# A nanobody on the surface of an S1 motif protein

The surface covered by this nanobody was a patch of strands and loops on an S1 motif domain-containing protein from Gammaproteobacteria. It combined aromatic and aliphatic side chains with a run of charged ones.

The target sequence: MTERRAEDASRDLVAAYKCRFMADHVGEEFEGMVSGVTAFGLFITLDQGLVDGLIHVSSLKNDYYHYDPVMQRLTAEHSQERFALGDRMMVKVVRVDVQDRKIDFELVCRV

The starting nanobody: EVQLVESGGGLVQAGGSLRLSCVASGINVRSSSLAWYRQPPGNERDWVATIYEDRTKYADSVKGRFTVSRDNAKNTLYLQMNSLEPEDTATYYCWDDWFKIWGQGTLVTVSS

Predicted structure:
């Protein structure tokens, strides 16, 4: 196993552990911070355990969200509400896909 | 290990068409948020398009000319580029939003 492979295996193990841990917490709420912005959602890193998950834009308010990849921002067309890197919020765990190592959140409120 | 490998780049005349492929391993393209970016010579990488589930979004500069799609059986993401312009000349990259992994890129050159 190469040095790169050993590092990849370690990251995969940690991600799988975090995902299995969160599978027991579906429906629970956590505070976190926007750690990434994509065209279809917000990556949130939880304060607790540094767990990462995604809020899909379809779970936000009914609006069209304009994606600005340079500024790392989503902006609602009609309400002008902005979501950007570093924003803090409360999120609820809504789905955990252990096989794909993915966690879905929904927005509860801004903090 | 997540890996993305682009192919299909080359030289094409203005007004022509080209299809790029991005073969993925270590992820399922069916359930992934995948994107194409491009880096024109001497410039920053620009977002081109994203596909997630049954939804797509495009940068204004390519809307109507480019189509992103995928083949779940081949675990491959595609970018169909039509009505190419010299300004589309760039290295095109595949990107996974979740794992934050780039492919190596494939060069597209559009001559006038």
């Amino acid at each position: 196993m190469t040095e790169r492979r050993a590092e990849d295996a370690s990251r995969d193990l940690v991600a799988a552990y975090k995902c299995r841990f969160m599978a027991d917490h579906v429906g629970e709420e956590f505070e976190g911070m926007v750690s990434g912005v994509t065209a279809f959602g917000l990556f949130i890193t939880l304060d607790q355990g540094l767990v990462d998950g995604l809020i899909h834009v379809s779970s936000l308010k009914n609006d069209y969200y304009h994606y600005d990849p340079v500024m790392q921002r989503l902006t609602a067309e009609h309400s002008q509400e902005r979501f950007a890197l570093g924003d803090r919020m409360m999120v609820k765990v809504v789905r955990v896909d252990v096989q794909d190592r993915k966690i879905d959140f929904e927005l509860v409120c801004r903090v | 290990e997540v890996q993305l490998v682009e192919s299909g780049g080359g030289l094409v005349q203005a007004g022509g068409s080209l299809r790029l492929s991005c073969v993925a391993s270590g992820i399922n393209v069916r359930s992934s948020s995948l994107a194409w970016y491009r880096q024109p010579p001497g410039n920053e990488r620009d977002w081109v398009a994203t596909i997630y589930e049954d939804r797509t979004k495009y940068a204004d500069s390519v809307k109507g000319r480019f189509t992103v799609s995928r083949d779940n059986a081949k675990n491959t993401l595609y970018l169909q580029m039509n009505s190419l312009e010299p300004e589309d000349t760039a290295t095109y990259y595949c990107w996974d939003d979740w794992f934050k992994i780039w492919g190596q890129g494939t060069l597209v050159t559009v001559s006038s």

Residues are numbered sequentially along each chain, without an antibody numbering scheme. All structures and binding effects here were computed, and none was measured.

At the start, the binder's CDR2 loop lay against target A39 and F40, with framework W47 alongside on target A39, Y67 and P69. CDR3 covered the strands around target F43, and CDR1 reached target D100, R101 and K102. Each step made several substitutions in the parent, the best design up to that point.

## The surface around target F40 and F43

Step 1 was S33L/T56A/D97E. Binder S33 had no steady contact, T56 grazed target F40, and D97 rested on target T38 and F43. The combination was predicted to help binding and became the parent. L33 now lay against target T38, F40, F43 and L54, A56 and E97 kept the old contacts, and binder Y52 gained a hydrogen bond to target H56. Leucine plausibly buried hydrophobic surface that serine could not, though its effect was not isolated.

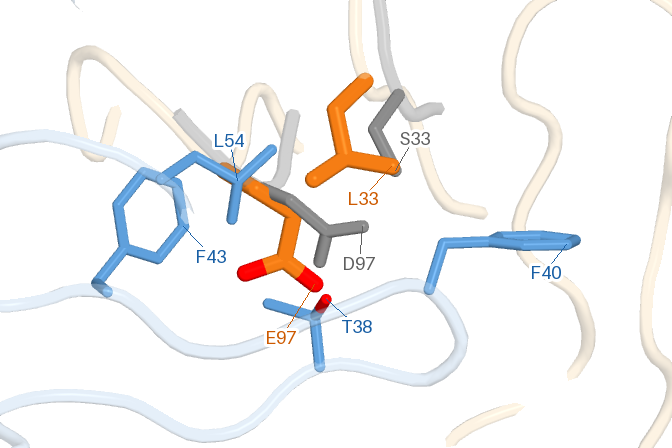
S33L and D97E near target T38, F40, F43 and L54, with old side chains gray, new ones orange and target residues blue. Only one of the repeated predictions is pictured each time, with dashes for its possible hydrogen bonds; the discussion ignores those that don't recur across predictions.

Step 2 was N28K/K57L/W98R/F99Q. Binder N28 brushed target D100, and F99 touched target R101. K57 hydrogen-bonded to the target backbone at A39 and Y65, while W98 sat against target F43, G53, L54, K102 and I103. With these substitutions, predicted affinity fell sharply, and no reliable complex emerged. Leucine cannot make lysine's side-chain hydrogen bonds and arginine lacks tryptophan's rings, so either loss may have mattered.

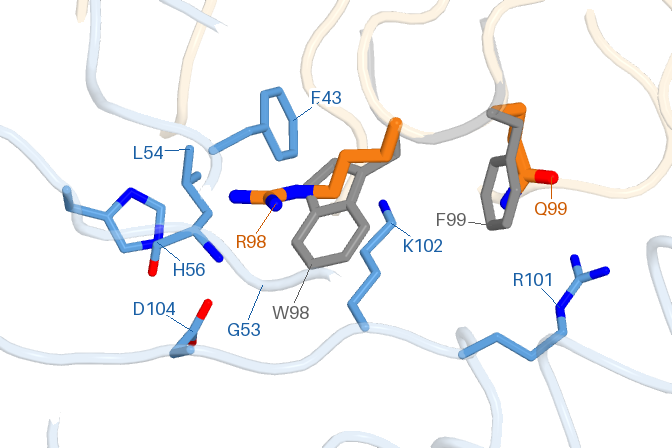
W98R and F99Q overlaid on the parent's pose, near target F43, R101 and K102.

Step 3 was S31T/Y52D/R55E/F99G. Binder S31 hydrogen-bonded to target D100 and K102, Y52 touched target F40 and H56, R55 touched F40, and F99 lay on R101. Introducing these gave tighter modelled binding, and the design became the parent. T31 kept the backbone bond to K102, D52 kept the bond to H56, and both D52 and E55 met F40. G99 made no steady contact, and L33 retained only F40. The contacts did not explain the gain, although a more negative binder may have suited target R101 and K102.

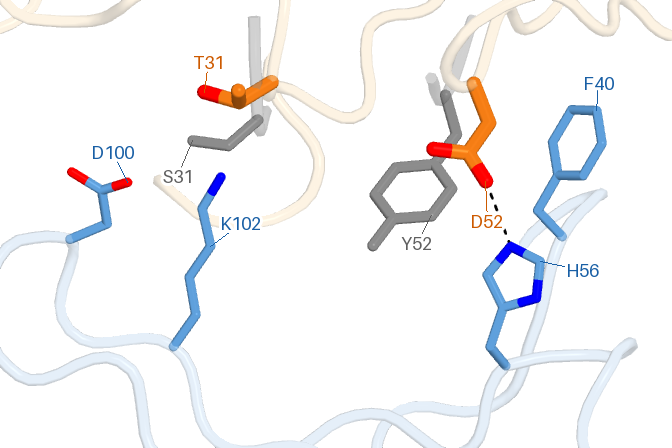
Y52D and S31T with target F40, H56, D100 and K102.

## CDR1, CDR2 and the target loops

Step 4 was S32T/T50V/D52S/E55L. Binder S32 grazed target K102, while T50, D52 and E55 gathered around target F40, with D52 also bonding to H56. For predicted binding, the set was highly detrimental. The binder could not be placed with confidence, which suggested that adding hydrophobic groups near F40 was not enough.

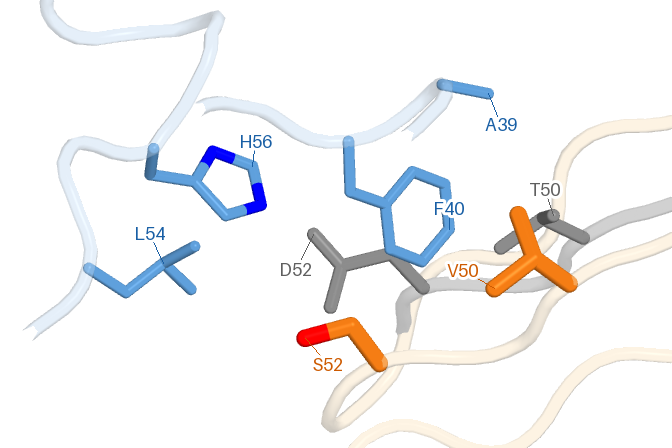
D52S and T50V with target A39, F40, L54 and H56.

Step 5 was S32R/T50N/E97P. Binder S32 lay at the edge of target K102, T50 covered target A39 and F40, and E97 covered T38 and F43. These changes were predicted to hurt binding badly and left its geometry uncertain. Proline may have distorted CDR3, or the larger residues may have crowded the interface.

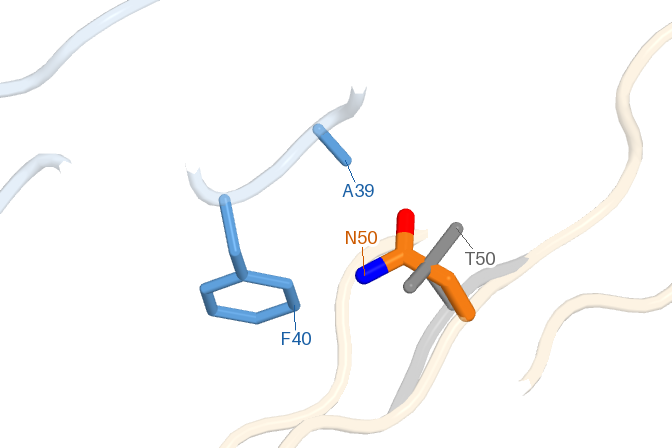
T50N overlaid on the parent's pose, beside target A39 and F40.

Step 6 was T31Q/S32N/I51F. Binder T31 made a backbone hydrogen bond to target K102, whereas S32 and I51 only skimmed target K102 and F40, respectively. Computed affinity dropped steeply, with no dependable structure to inspect. Residues with so little contact may still have shaped their loops.

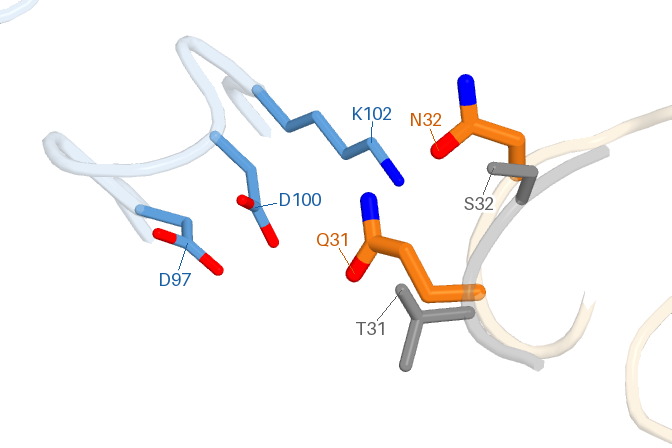
T31Q and S32N overlaid on the parent's pose, near target D97, D100 and K102.

Step 7 was T31S/L33A/K57Q/K100R. Binder T31 bonded to target K102, L33 touched F40, and K100 grazed F43. Binder K57 bridged the target backbone at A39 and Y65 while lying along F40 and Y64. What followed was much looser predicted binding and no trustworthy placement. Shortening L33 and removing the charge of K57 were both plausible causes.

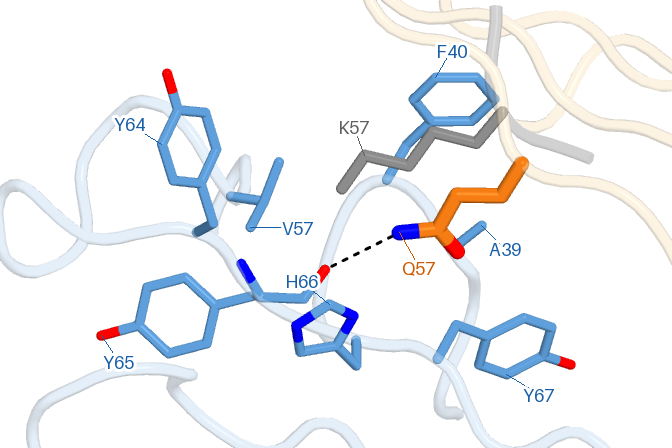
K57Q with target A39, F40, Y64 and Y65.

Step 8 was T31A/I51M/E55P. Binder T31 met target K102, while E55 and, faintly, I51 met target F40. As far as modelled binding went, this was strongly detrimental, and the complex was unresolved. Proline restricts the backbone and might have altered the CDR2 turn.

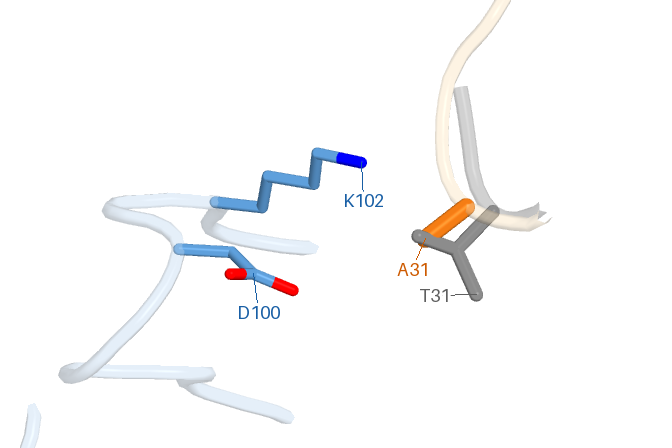
T31A overlaid on the parent's pose, near target D100 and K102.

## CDR3 and the target strands

Step 9 was T31Y/I51F/K57R/W98R. Binder T31 bonded to target K102, I51 grazed F40, K57 held the backbone of A39 and Y65, and W98 covered the target patch around F43 and I103. The set was predicted to hurt binding greatly. The binder shifted, although Y31, F51 and R57 kept their predecessors' contacts. R98 gained a salt bridge to target D104 and a hydrogen bond to the I103 backbone, but left G53 and sat near positively charged K102. Repulsion and poorer packing may have outweighed the new bonds.

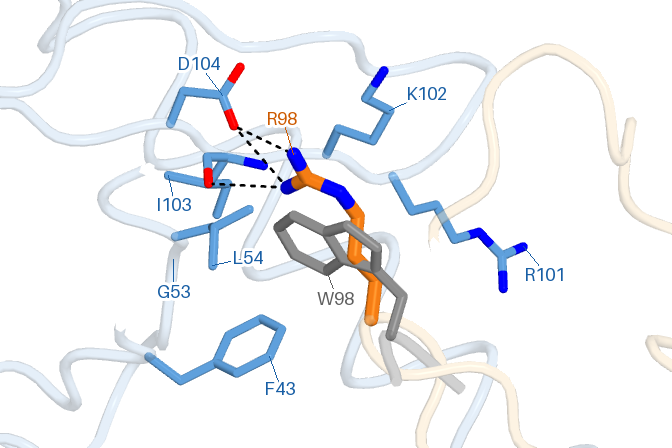
W98R with target F43, G53, K102, I103 and D104.

Step 10 was D52L/E97Y/W98F. Binder D52 bonded to target H56, and E97 and W98 shared target F43. With these substitutions, expected affinity fell a long way, and no convincing arrangement was found. Leucine could not have kept the side-chain bond, and phenylalanine may have been too small to replace tryptophan.

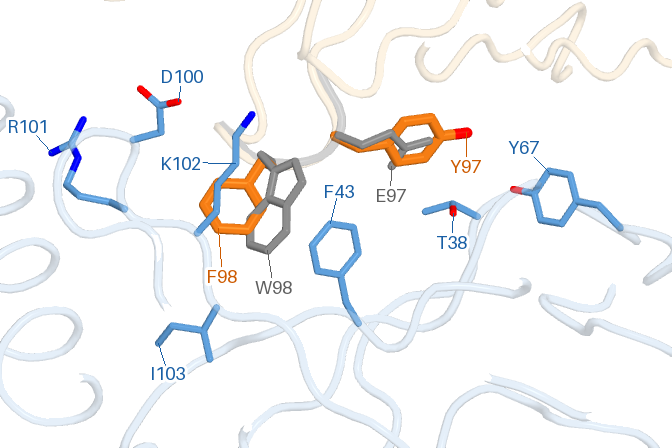
W98F and E97Y overlaid on the parent's pose, near target T38, F43, K102 and I103.

Step 11 was L33F/T50V/E55D/W98L. Binder L33, T50 and E55 all touched target F40, while W98 lay on the strands. Introducing the set gave far looser computed binding, without a reliable model of the contacts. Reshaping both hydrophobic areas at once probably spoiled the fit.

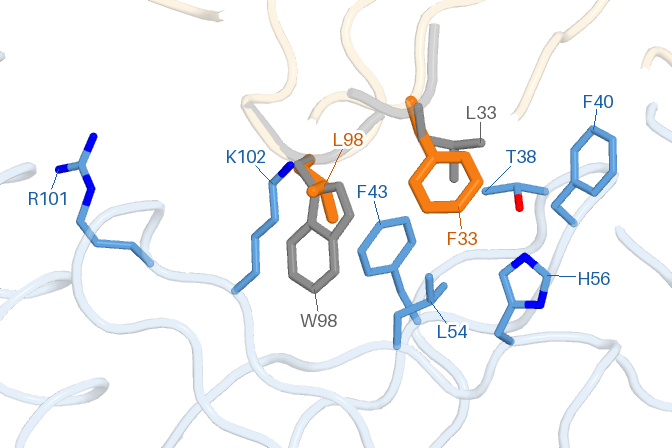
W98L and L33F overlaid on the parent's pose, near target F40, F43, L54 and K102.

Step 12 was E55I/K57Q/W98Y. Binder E55 touched target F40, K57 bonded to A39 and Y65, and W98 reached across F43, G53, L54, K102 and I103. For predicted binding, the changes were very detrimental. I55 still met F40, but Q57 lost the backbone bonds and target Y64. Y98 hydrogen-bonded to target D104 yet no longer reached G53 or I103. The new bond apparently did not repay those losses.

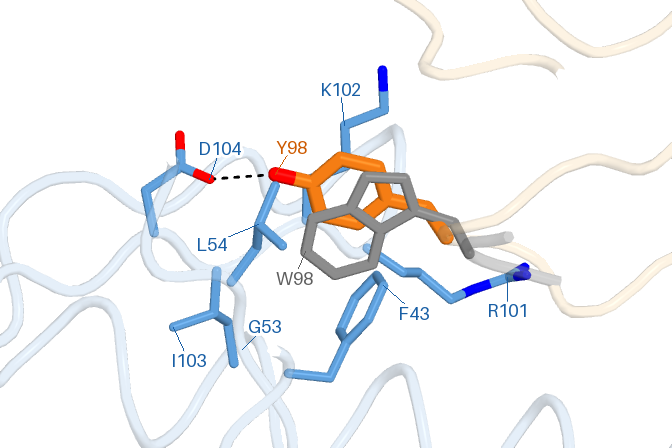
W98Y with target F43, G53, L54, I103 and D104.

## Around target H56 and across the binder loops

Step 13 was T50I/D52F/K57F. All three binder residues touched target F40, with D52 also bonding to target H56 and K57 to the target backbone. The substitutions were predicted to hurt binding severely, and the binder's position was uncertain. Bulky nonpolar groups likely removed hydrogen bonds without finding room to pack.

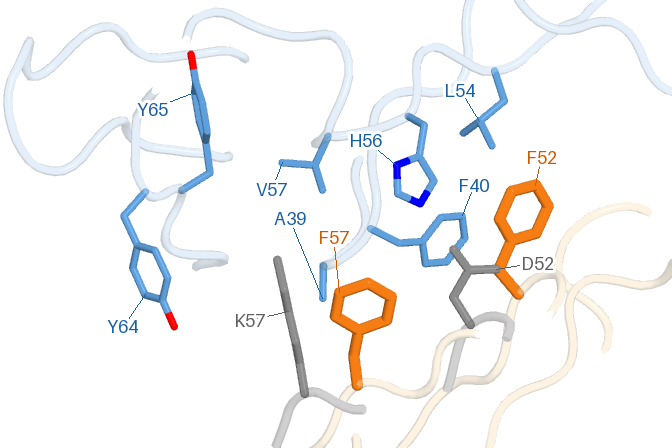
K57F and D52F with target A39, F40, H56, Y64 and Y65.

Step 14 was T31N/L33Y/D52L/W98I. Binder T31 met target K102, L33 met F40, D52 bonded to H56, and W98 covered the strands. Modelled affinity fell heavily, and the binder moved. N31 now touched target D100 and R101, Y33 touched F43, and I98 touched R11 and F43. L52 lost target H56, and K57 lost Y64 and Y65. Binder R30 and D96 formed salt bridges with target D100 and R11, respectively, which seemingly could not replace the earlier fit.

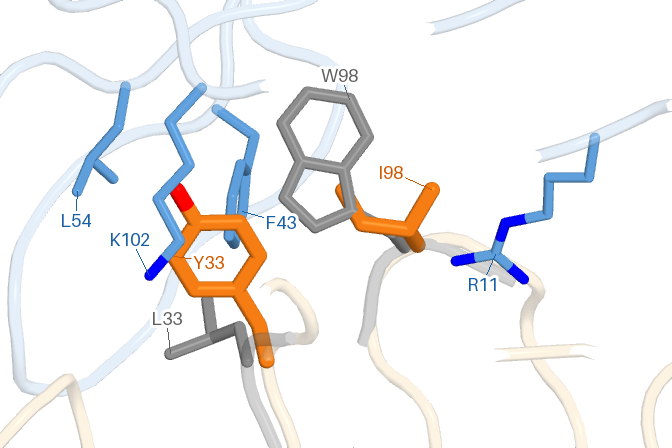
W98I and L33Y, with the parent overlaid on the new pose, near target R11, F43, L54 and K102.

Step 15 was L33G/I51Y/W98Y. Binder L33 rested on target F40, I51 skimmed it, and W98 spanned the patch around target F43. The result was much looser predicted binding with no credible complex. Glycine offers no side chain, and tyrosine may again have covered too little.

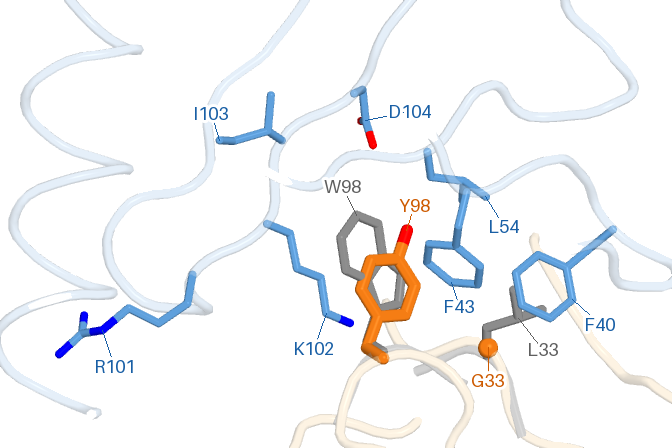
W98Y and L33G with target F40, F43, L54 and I103.

Step 16 was S32P/D52Y/K57R/E97Y. Binder S32 grazed target K102, D52 bonded to H56, K57 bonded to A39 and Y65, and E97 touched T38 and F43. As far as computed binding went, this was detrimental. P32 had no steady contact, and Y52 lay on F40 and H56 without the hydrogen bond, while R57 and Y97 preserved the old contacts. Binder L33 regained target F43, and binder K100 formed a salt bridge with the target's own D52. Losing the H56 bond or the binder's negative charges may have cost more.

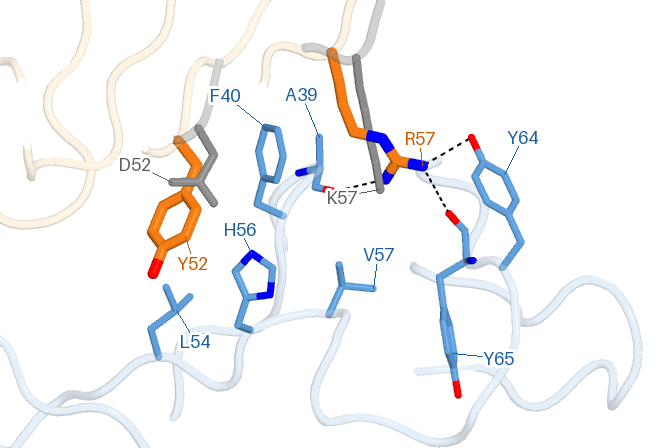
K57R and D52Y with target A39, F40, H56, Y64 and Y65.

Step 17 was I51Y/A56P/E97N. Binder I51 and A56 scarcely met target F40, and E97 lay on target T38 and F43. This set was predicted to hurt binding greatly. No firm contacts were available to explain it, though tyrosine and proline may have deformed CDR2.

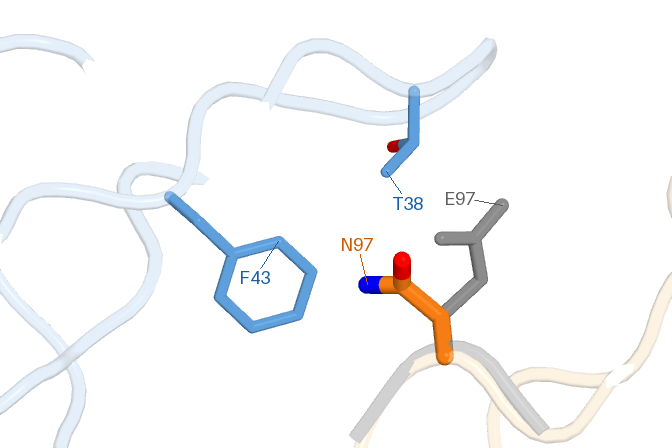
E97N overlaid on the parent's pose, beside target T38 and F43.

Step 18 was D52Y/A56T/E97Y/G99F. Binder D52 bonded to target H56, A56 brushed F40, E97 touched T38 and F43, and G99 had no steady partner. With these substitutions, predicted affinity fell. Y52 lay against target F40, L54 and H56, F99 reached R101, and binder T31 gained hydrogen bonds to target D100 and K102. However, the H56 bond disappeared, and binder K57 lost target Y64 and Y65. Those losses, or the removal of acidic side chains, may have outweighed the added contact.

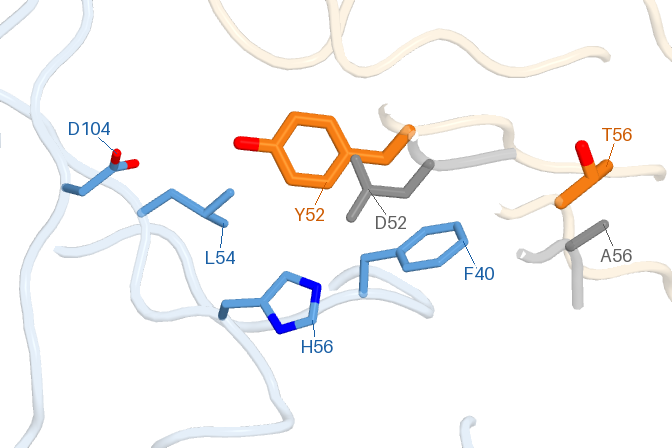
D52Y and A56T with target F40, L54, H56 and D104.

## The whole interface

The best design came from step 3 and carried S31T/S33L/Y52D/R55E/T56A/D97E/F99G. It was predicted to bind far better than the starting nanobody, with moderate confidence in its modelled interface.

Its sequence: EVQLVESGGGLVQAGGSLRLSCVASGINVRTSLLAWYRQPPGNERDWVATIDEDEAKYADSVKGRFTVSRDNAKNTLYLQMNSLEPEDTATYYCWDEWGKIWGQGTLVTVSS

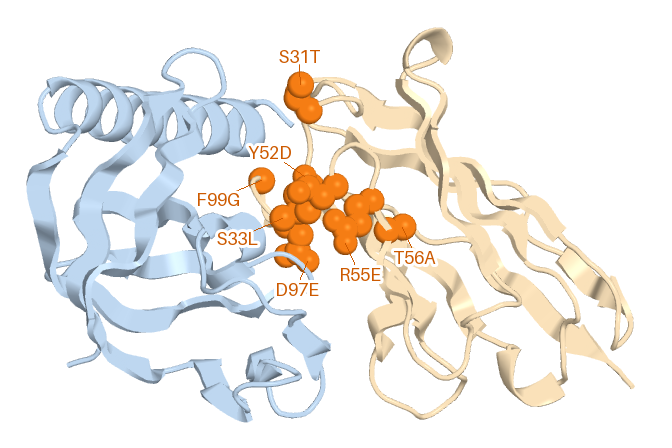
The final complex, with the target pale blue, the binder pale orange and side chains that differ from the start as orange spheres.

The predictions favored tryptophan at binder position 98, spread over target F43, G53, L54, K102 and I103, and lysine at 57, donating hydrogen bonds to the target backbone at A39 and Y65. Arginine preserved the contacts at 57 but appeared only in losing designs. Around target F40, they favored aliphatic L33, small T50, and acidic D52 and E55, with D52 bonding to target H56. Binder E97 on target T38 and F43, the backbone bond from T31 to target K102, and the unvaried framework W47 completed the interface.

They disfavored sets that replaced binder W98, traded the polar groups of CDR2 for hydrophobic bulk, introduced proline, or altered the lightly contacting S32 and I51. Because substitutions always came together, each of these preferences remained an inference about combinations.